# Fitting a nanobody to an AlpA family regulator

The target is an AlpA family phage regulatory protein from Actinobacillus, possibly a single domain of it.

Target sequence: MIENGIQNIEFLRKNEVMKLFNVSRAVFDRWQNPKSEYFREDFPKKIKFNGLVFYVKEEVQRYMQKLIDER

Starting nanobody: QVQLQESGGGLVQPGGSLRLSCAASGFTFGPYSMGWFRQAPGKEREFVAASLSAVDVTNYADSVKGRFTISTDNAKNTVYLQMNSLNSGDTAVYYCAAGPGLAGLGGKAEGLDYWGQGTQVTVSS

Structure prediction before any mutation:
Amino acid sequence: MIENGIQNIEFLRKNEVMKLFNVSRAVFDRWQNPKSEYFREDFPKKIKFNGLVFYVKEEVQRYMQKLIDER
Amino acid sequence: QVQLQESGGGLVQPGGSLRLSCAASGFTFGPYSMGWFRQAPGKEREFVAASLSAVDVTNYADSVKGRFTISTDNAKNTVYLQMNSLNSGDTAVYYCAAGPGLAGLGGKAEGLDYWGQGTQVTVSS
């Protein structure tokens, strides 16, 4: 239970992150494939737990803001 | 079907402030970014500001940074544009727009599916 912790960590599921970036699964997967020419080494790292894939919401937020700032 | 309605435009003196509102209805799918564009007579429509409130990401045109603030009230499906330190260059029709995910954050109209009819802002002494 993290409701009373110093930091509340929120998670997003893979499909939620895809919707935030408004991209297909194929494009999204290429961003995270080190062998893809579209690989984004600075993309937020996935967390695998019980066969499910999660992302830390704050990391996704920071990455989006970085893209906006560097355009 | 999404509908956007702007309000809050009007006549203001240089250095003054206005707050625009854009109420959205009919959202039935995923997160949307919402934002503002403006068009002065004889000029191309230009980006002003946008927000994707689901992750608290914002973007501003360089010309308005530090003077304008975008914010949202998710309970009311409303985005606001607080405009401070207004000058004659801010005179324009201001349009609210929305698109899926980060579509509005890049400062381009591409991918923005929904547009309001606009509200006039006039800055004159």

The site is mostly helical. It combines the target's hydrophobic L20, F21, M64, L67 and I68 with its polar K19, N22, K57, Q61, Q65 and R71. Numbering is sequential along each chain and follows no antibody scheme.

The starting binder places CDR1 by target K19 and L20, CDR2 along the stretch from target K57 to R71, and CDR3 against target L20, F21, N22 and M64. All structures and effects on binding are computed, not measured. Each mutant is compared with its parent, the best design up to that point.

## P31V

Problem: What happens when valine replaces this CDR1 proline?

Solution: Predicted affinity is lower. P31 rests against target K19 and L20, whereas the mutant cannot be placed reliably. The proline ring may hold the loop in a shape that suits this surface.

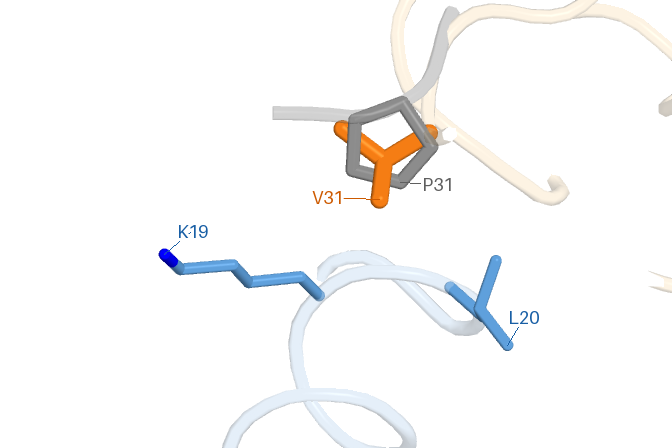
P31V beside target K19 and L20, with the old side chain gray, the new one orange and target residues blue. The close-ups each come from a single predicted structure, whose polar contacts are dashed; some don't hold up in repeat predictions, and the text doesn't count them.

## G101H

Problem: How does histidine fare in place of this CDR3 glycine?

Solution: The mutant is a poorer predicted binder. G101 only grazes target K19 and L20, and histidine yields no dependable pose. There may be too little room for a ring, or the loop may need glycine's flexibility.

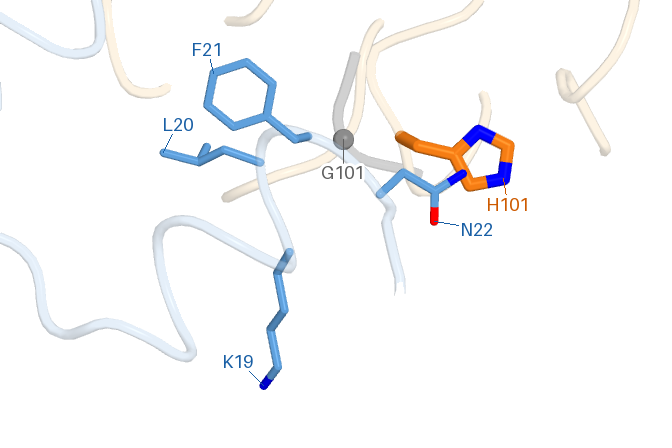
G101H laid onto the parent's pose, near target K19, L20, F21 and N22.

## D56P/G106M

Problem: What follows from proline in CDR2 and methionine in CDR3?

Solution: The pair is predicted to be tolerated, with no clear gain, so the parent stays. P56 trades a backbone hydrogen bond to target Q61 for packing against it, and binder A54 and V55 lose their backbone bonds to target K57 and Q61. G106 brushes target R71, while M106 finds no lasting partner. The contacts do not explain why these losses cost so little.

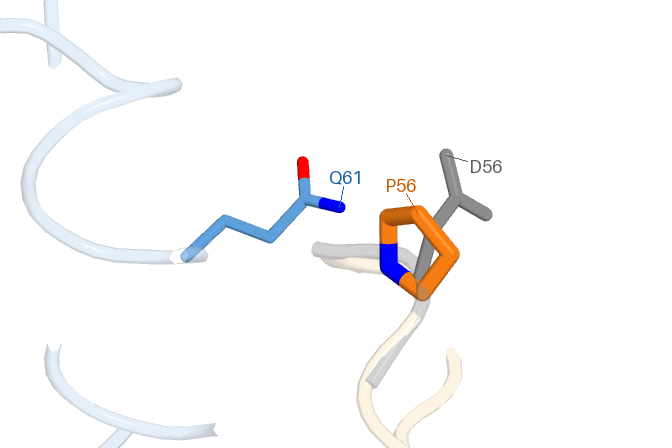
D56P beside target Q61.

## L52K/L105T

Problem: What if two leucines, in CDR2 and CDR3, become polar?

Solution: This mutant is expected to be a weaker binder, and its placement is uncertain. L52 lies against target L20 and M64, and L105 skims target I68. Burying lysine's charge in that hydrophobic patch is a plausible cost, though threonine may contribute.

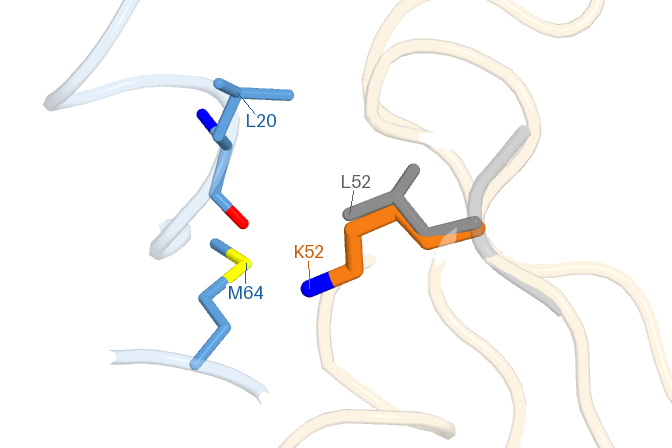
L52K overlaid on the parent's pose, with target L20 and M64.

## P31A/D56E/L102K

Problem: How does the binder respond to one substitution in each CDR?

Solution: The combination is predicted to be damaging. In the parent, P31 meets target K19 and L20, and the D56 backbone bonds to target Q61. Binder L102 pairs backbones with target L20 and packs against F21 and M64. The new contacts are unresolved, but lysine seems ill suited to those nonpolar partners.

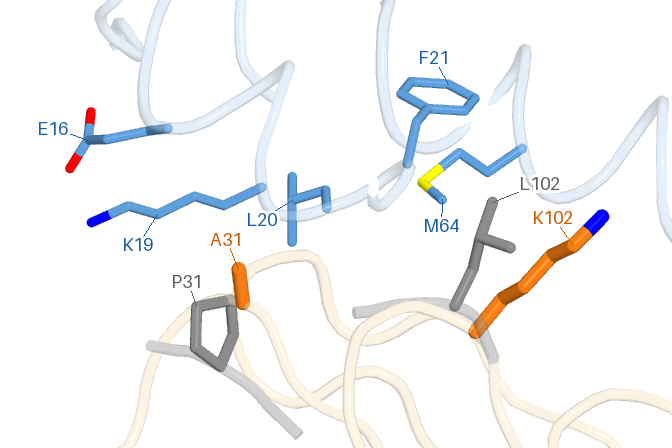
L102K and P31A with target E16, K19, L20, F21 and M64.

## A54L/V57G

Problem: What comes of enlarging one CDR2 side chain and removing another?

Solution: Predicted affinity falls, and no trustworthy pose emerges. A54 bonds to target K57 through its backbone, while binder V57 nestles among target Q61, M64 and Q65. Glycine would give up that packing and could loosen the loop, although its effect cannot be separated from leucine's.

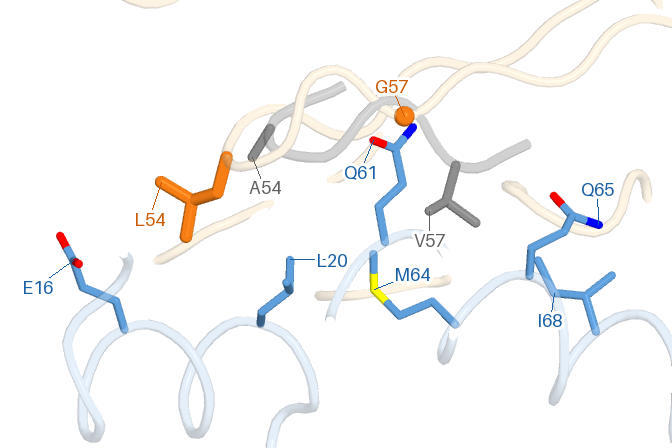
V57G and A54L with target residues including L20, Q61, M64 and Q65.

## V55T/V57Y/G106Q

Problem: What if two CDR2 valines give way to hydroxyl-bearing residues and CDR3 gains a glutamine?

Solution: The result is a poorer predicted binder, with no clear docking position. V55 contacts target L20 and Q61, V57 sits against the target helix, and G106 lies at the edge of target R71. Tyrosine may crowd the helix, or threonine may weaken nonpolar packing.

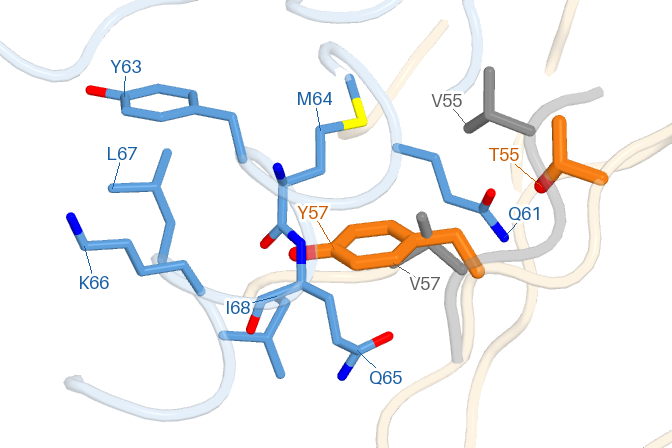
V57Y and V55T on the parent's pose, with target residues including Q61, M64, Q65 and I68.

## A54L/T58L

Problem: How do two additional leucines in CDR2 affect binding?

Solution: Binding is expected to be weaker. A54 and T58 make backbone hydrogen bonds to target K57 and Q65, respectively, and the mutant's arrangement is uncertain. Larger side chains add nothing directly to such bonds and might disturb their geometry.

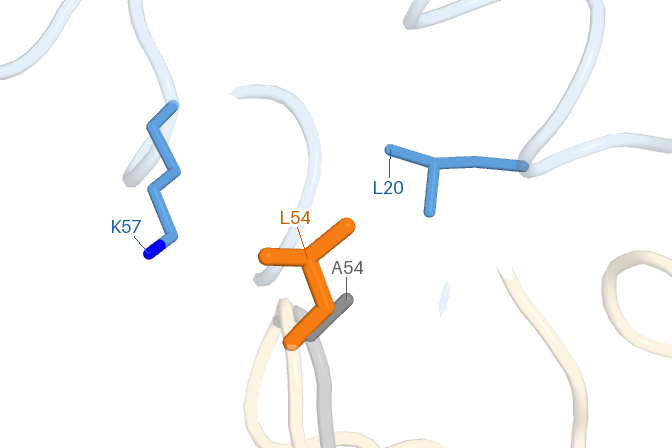
A54L laid onto the parent's pose, near target L20 and K57.

## G101F

Problem: What does a nonpolar ring do at this CDR3 position?

Solution: Phenylalanine is predicted to be damaging. Glycine's light touch on target K19 and L20 gives way to an unsettled pose. Since histidine also lowers predicted affinity, size or backbone shape is a likelier cause than polarity.

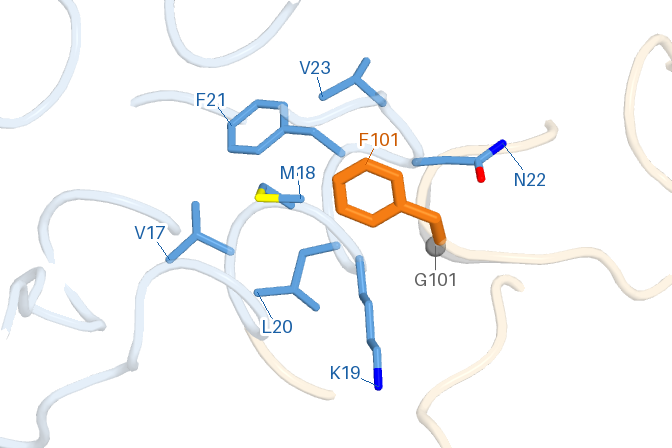
G101F on the parent's pose, with target residues V17 through V23.

## N59G/L102I/G106F

Problem: What happens when CDR2 loses a side chain while CDR3 takes isoleucine and phenylalanine?

Solution: Predicted affinity is higher, and this mutant becomes the parent. I102 keeps the backbone bond to target L20 and the packing against F21 and M64, and also reaches I68. F106 lies against target I68 and R71, where glycine hardly makes contact.

G59 gives up asparagine's hydrogen bond to target R71 and most of its contact with I68. The backbone of binder L105 now bonds to R71, while V55 loses its backbone bond to target Q61. Fuller hydrophobic coverage by CDR3 probably outweighs the losses, but no single substitution can take the credit.

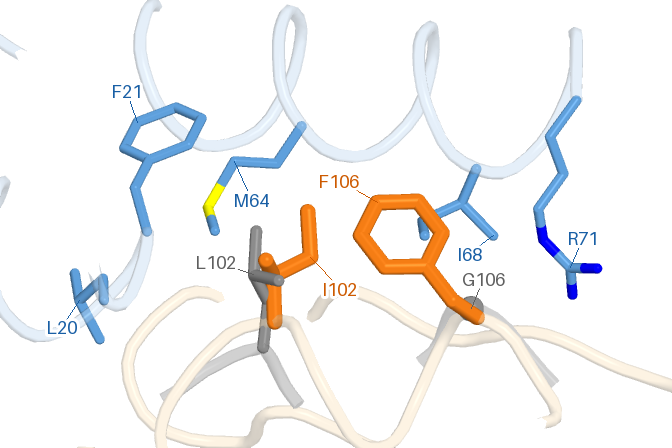
L102I and G106F with target L20, F21, M64, I68 and R71.

## P31A/V57I/L105K

Problem: How does the new parent take alanine in CDR1, isoleucine in CDR2 and lysine in CDR3?

Solution: The mutant is a far poorer predicted binder and has no reliable pose. In the parent, P31 touches target K19 and V57 fits against Q61, M64 and Q65. Binder L105 covers target I68 and bonds to R71, so lysine there could sacrifice packing and bring like charges together. The other substitutions may add to the cost.

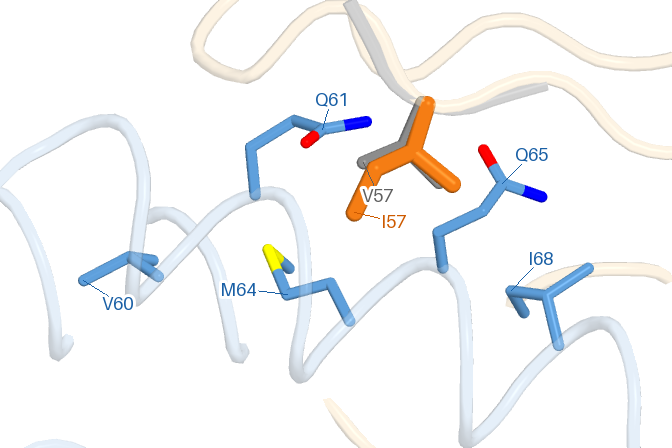
V57I overlaid on the parent's pose, with target V60, Q61, M64, Q65 and I68.

## L52F/V57N

Problem: What if two aliphatic CDR2 side chains become a ring and an amide?

Solution: Predicted affinity is much lower. Both parent residues touch target M64, with L52 also meeting L20 and V57 meeting Q61 and Q65. The mutant's contacts cannot be assigned, but added bulk and polarity may spoil a close fit around the methionine.

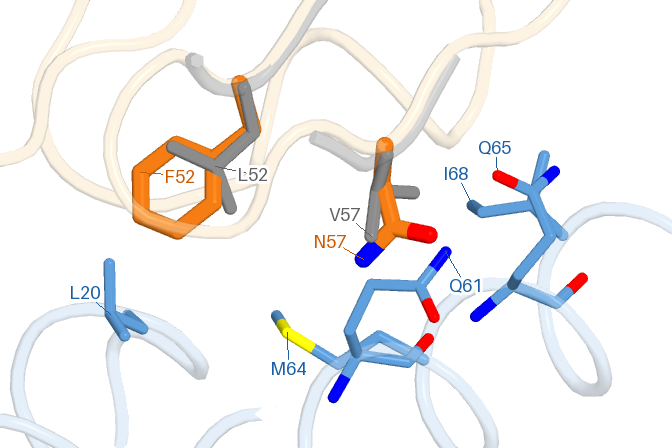
V57N and L52F on the parent's pose, with target L20, Q61, M64, Q65 and I68.

## G111D

Problem: What is the effect of a negative charge late in CDR3?

Solution: The substitution is predicted to be advantageous and is carried forward. Neither glycine nor aspartate touches the target consistently, so contacts do not explain the gain. An effect on loop shape or overall charge is possible.

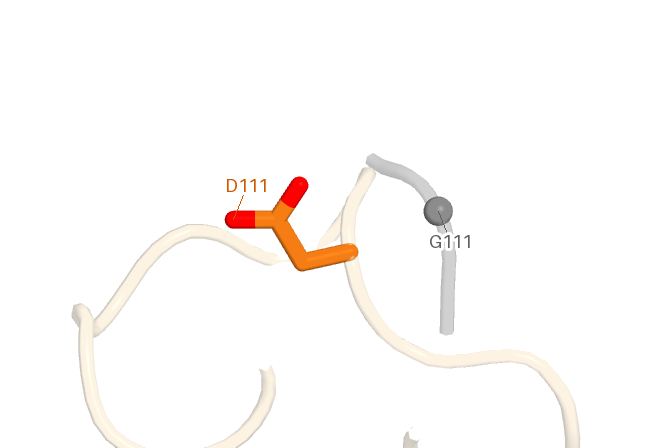
G111D, with no target residue close enough to draw.

## V55Q/G59S/F106Y

Problem: How do extra hydrogen-bonding groups in CDR2 and CDR3 play out?

Solution: This mutant is expected to be a much weaker binder. In this parent, V55 packs against target K57 and Q61 and again has its backbone bond to Q61. Q55 bonds to Q61 too, and packs against target L20, Q61 and M64. S59 adds a bond to target R71, Y106 touches I68 and R71 where F106 currently touches only I68, and binder P31 regains target L20.

However, binder A54 loses its backbone bond to target K57. That loss, or the cost of stripping water from polar groups, may matter, but the contacts do not readily explain so large a drop.

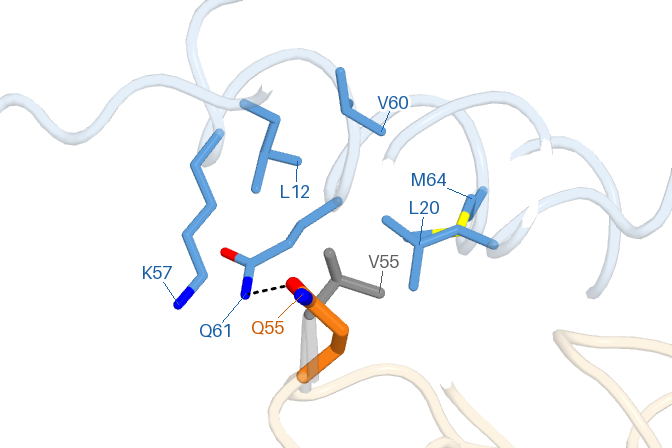
V55Q among target L12, L20, K57, V60, Q61 and M64.

## A103Q/G104P

Problem: What do glutamine and proline do side by side in CDR3?

Solution: They give a better predicted binder, which becomes the parent. A103 scarcely reaches target N22, whereas Q103 packs against it and hydrogen-bonds to the backbone of F21 and N22. Binder F106 also gains contact with target L67 and R71. Position 104 has no steady partner before or after, though proline may stiffen the loop in a useful shape. Either substitution, or both, could be responsible.

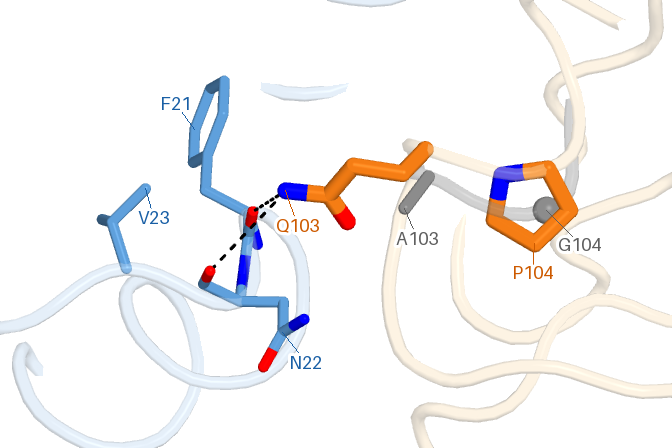
A103Q and G104P near target F21, N22 and V23.

## V57L/Q103F

Problem: What results from larger hydrophobic side chains in CDR2 and CDR3?

Solution: The pair is predicted to be severely damaging. L57 keeps valine's partners and adds target I68, while F103 stays against target N22 but cannot make glutamine's hydrogen bonds. Binder T58 loses its backbone bond to target Q65, and binder V55 and I102 lose their packing against target K57 and F21, respectively. Both loops seem to sit less well.

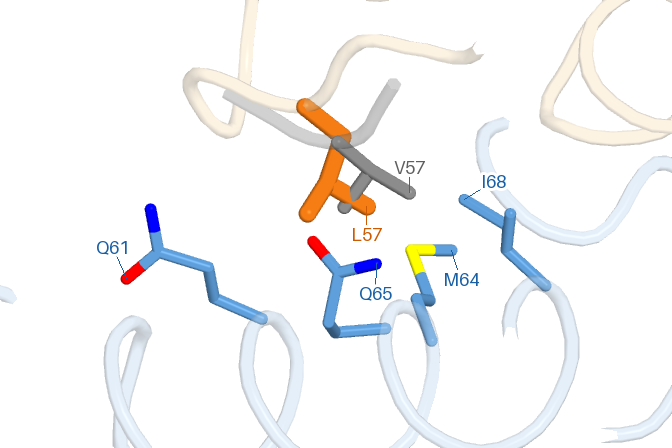
V57L beside target Q61, M64, Q65 and I68.

## G101Y/F106M

Problem: What if CDR3 gains one aromatic ring and gives up another?

Solution: Predicted affinity drops sharply, leaving no credible pose. G101 lightly touches target K19, L20 and N22, and F106 spans target L67, I68 and R71. Tyrosine may share the difficulty of other rings at 101, and flexible methionine may replace phenylalanine's broad face poorly.

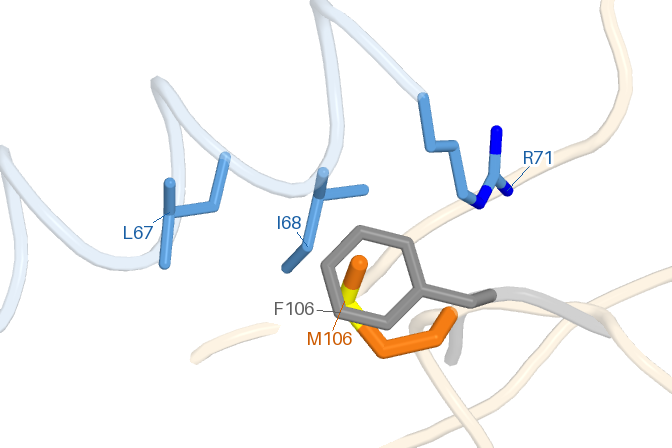
F106M with target L67, I68 and R71.

## L112M

Problem: How does methionine compare with leucine near the base of CDR3?

Solution: Predicted affinity is essentially unchanged, and the parent is kept. Neither residue has a persistent target contact, which fits a neutral exchange of similar side chains.

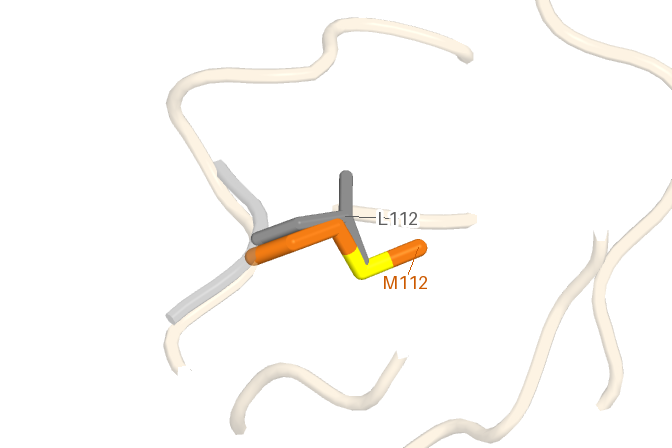
L112M, with no target residue near enough to show.

## What the target wants from a binder

The best design carries N59G/L102I/A103Q/G104P/G106F/G111D. It is a far better predicted binder than the start, and its interface is modelled with confidence.

Final sequence: QVQLQESGGGLVQPGGSLRLSCAASGFTFGPYSMGWFRQAPGKEREFVAASLSAVDVTGYADSVKGRFTISTDNAKNTVYLQMNSLNSGDTAVYYCAAGPGIQPLFGKAEDLDYWGQGTQVTVSS

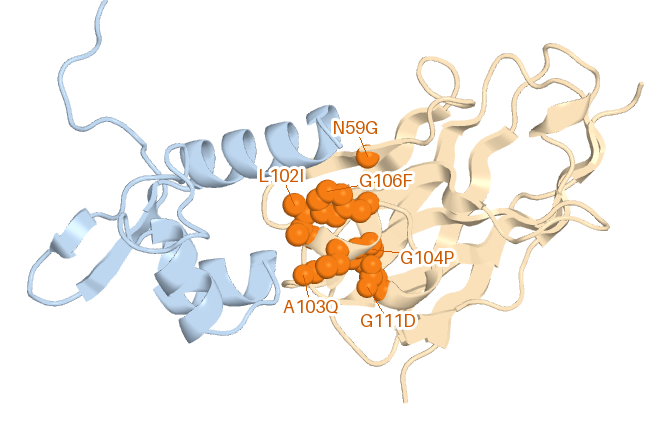
The whole final complex, with the target pale blue, the binder pale orange and side chains that differ from the start as orange spheres.

The predictions favor hydrophobic side chains of well-matched size: binder L52 on target L20 and M64, and compact V57 among target Q61, M64 and Q65. In CDR3, they favor I102 on target F21, M64 and I68, L105 on I68, and aromatic F106 across L67, I68 and R71.

Around this core, the favored hydrogen bonds rely on backbone atoms. The main chain of binder A54, V55, D56 and T58 engages target K57, Q61 and Q65. That of I102 engages target L20, and those of L105 and framework Y60 engage target R71. Glutamine at binder 103 supplies an amide for the target's own backbone. The predictions also favor proline at 31, glycine at 101 and, for unclear reasons, aspartate at 111.

They disfavor rings at binder 101 and, more tentatively, lysine at 52, 102 or 105 and replacement of V57, since those substitutions appear only in combination. Added contacts alone do not assure higher predicted affinity, particularly when existing backbone hydrogen bonds are lost along the way.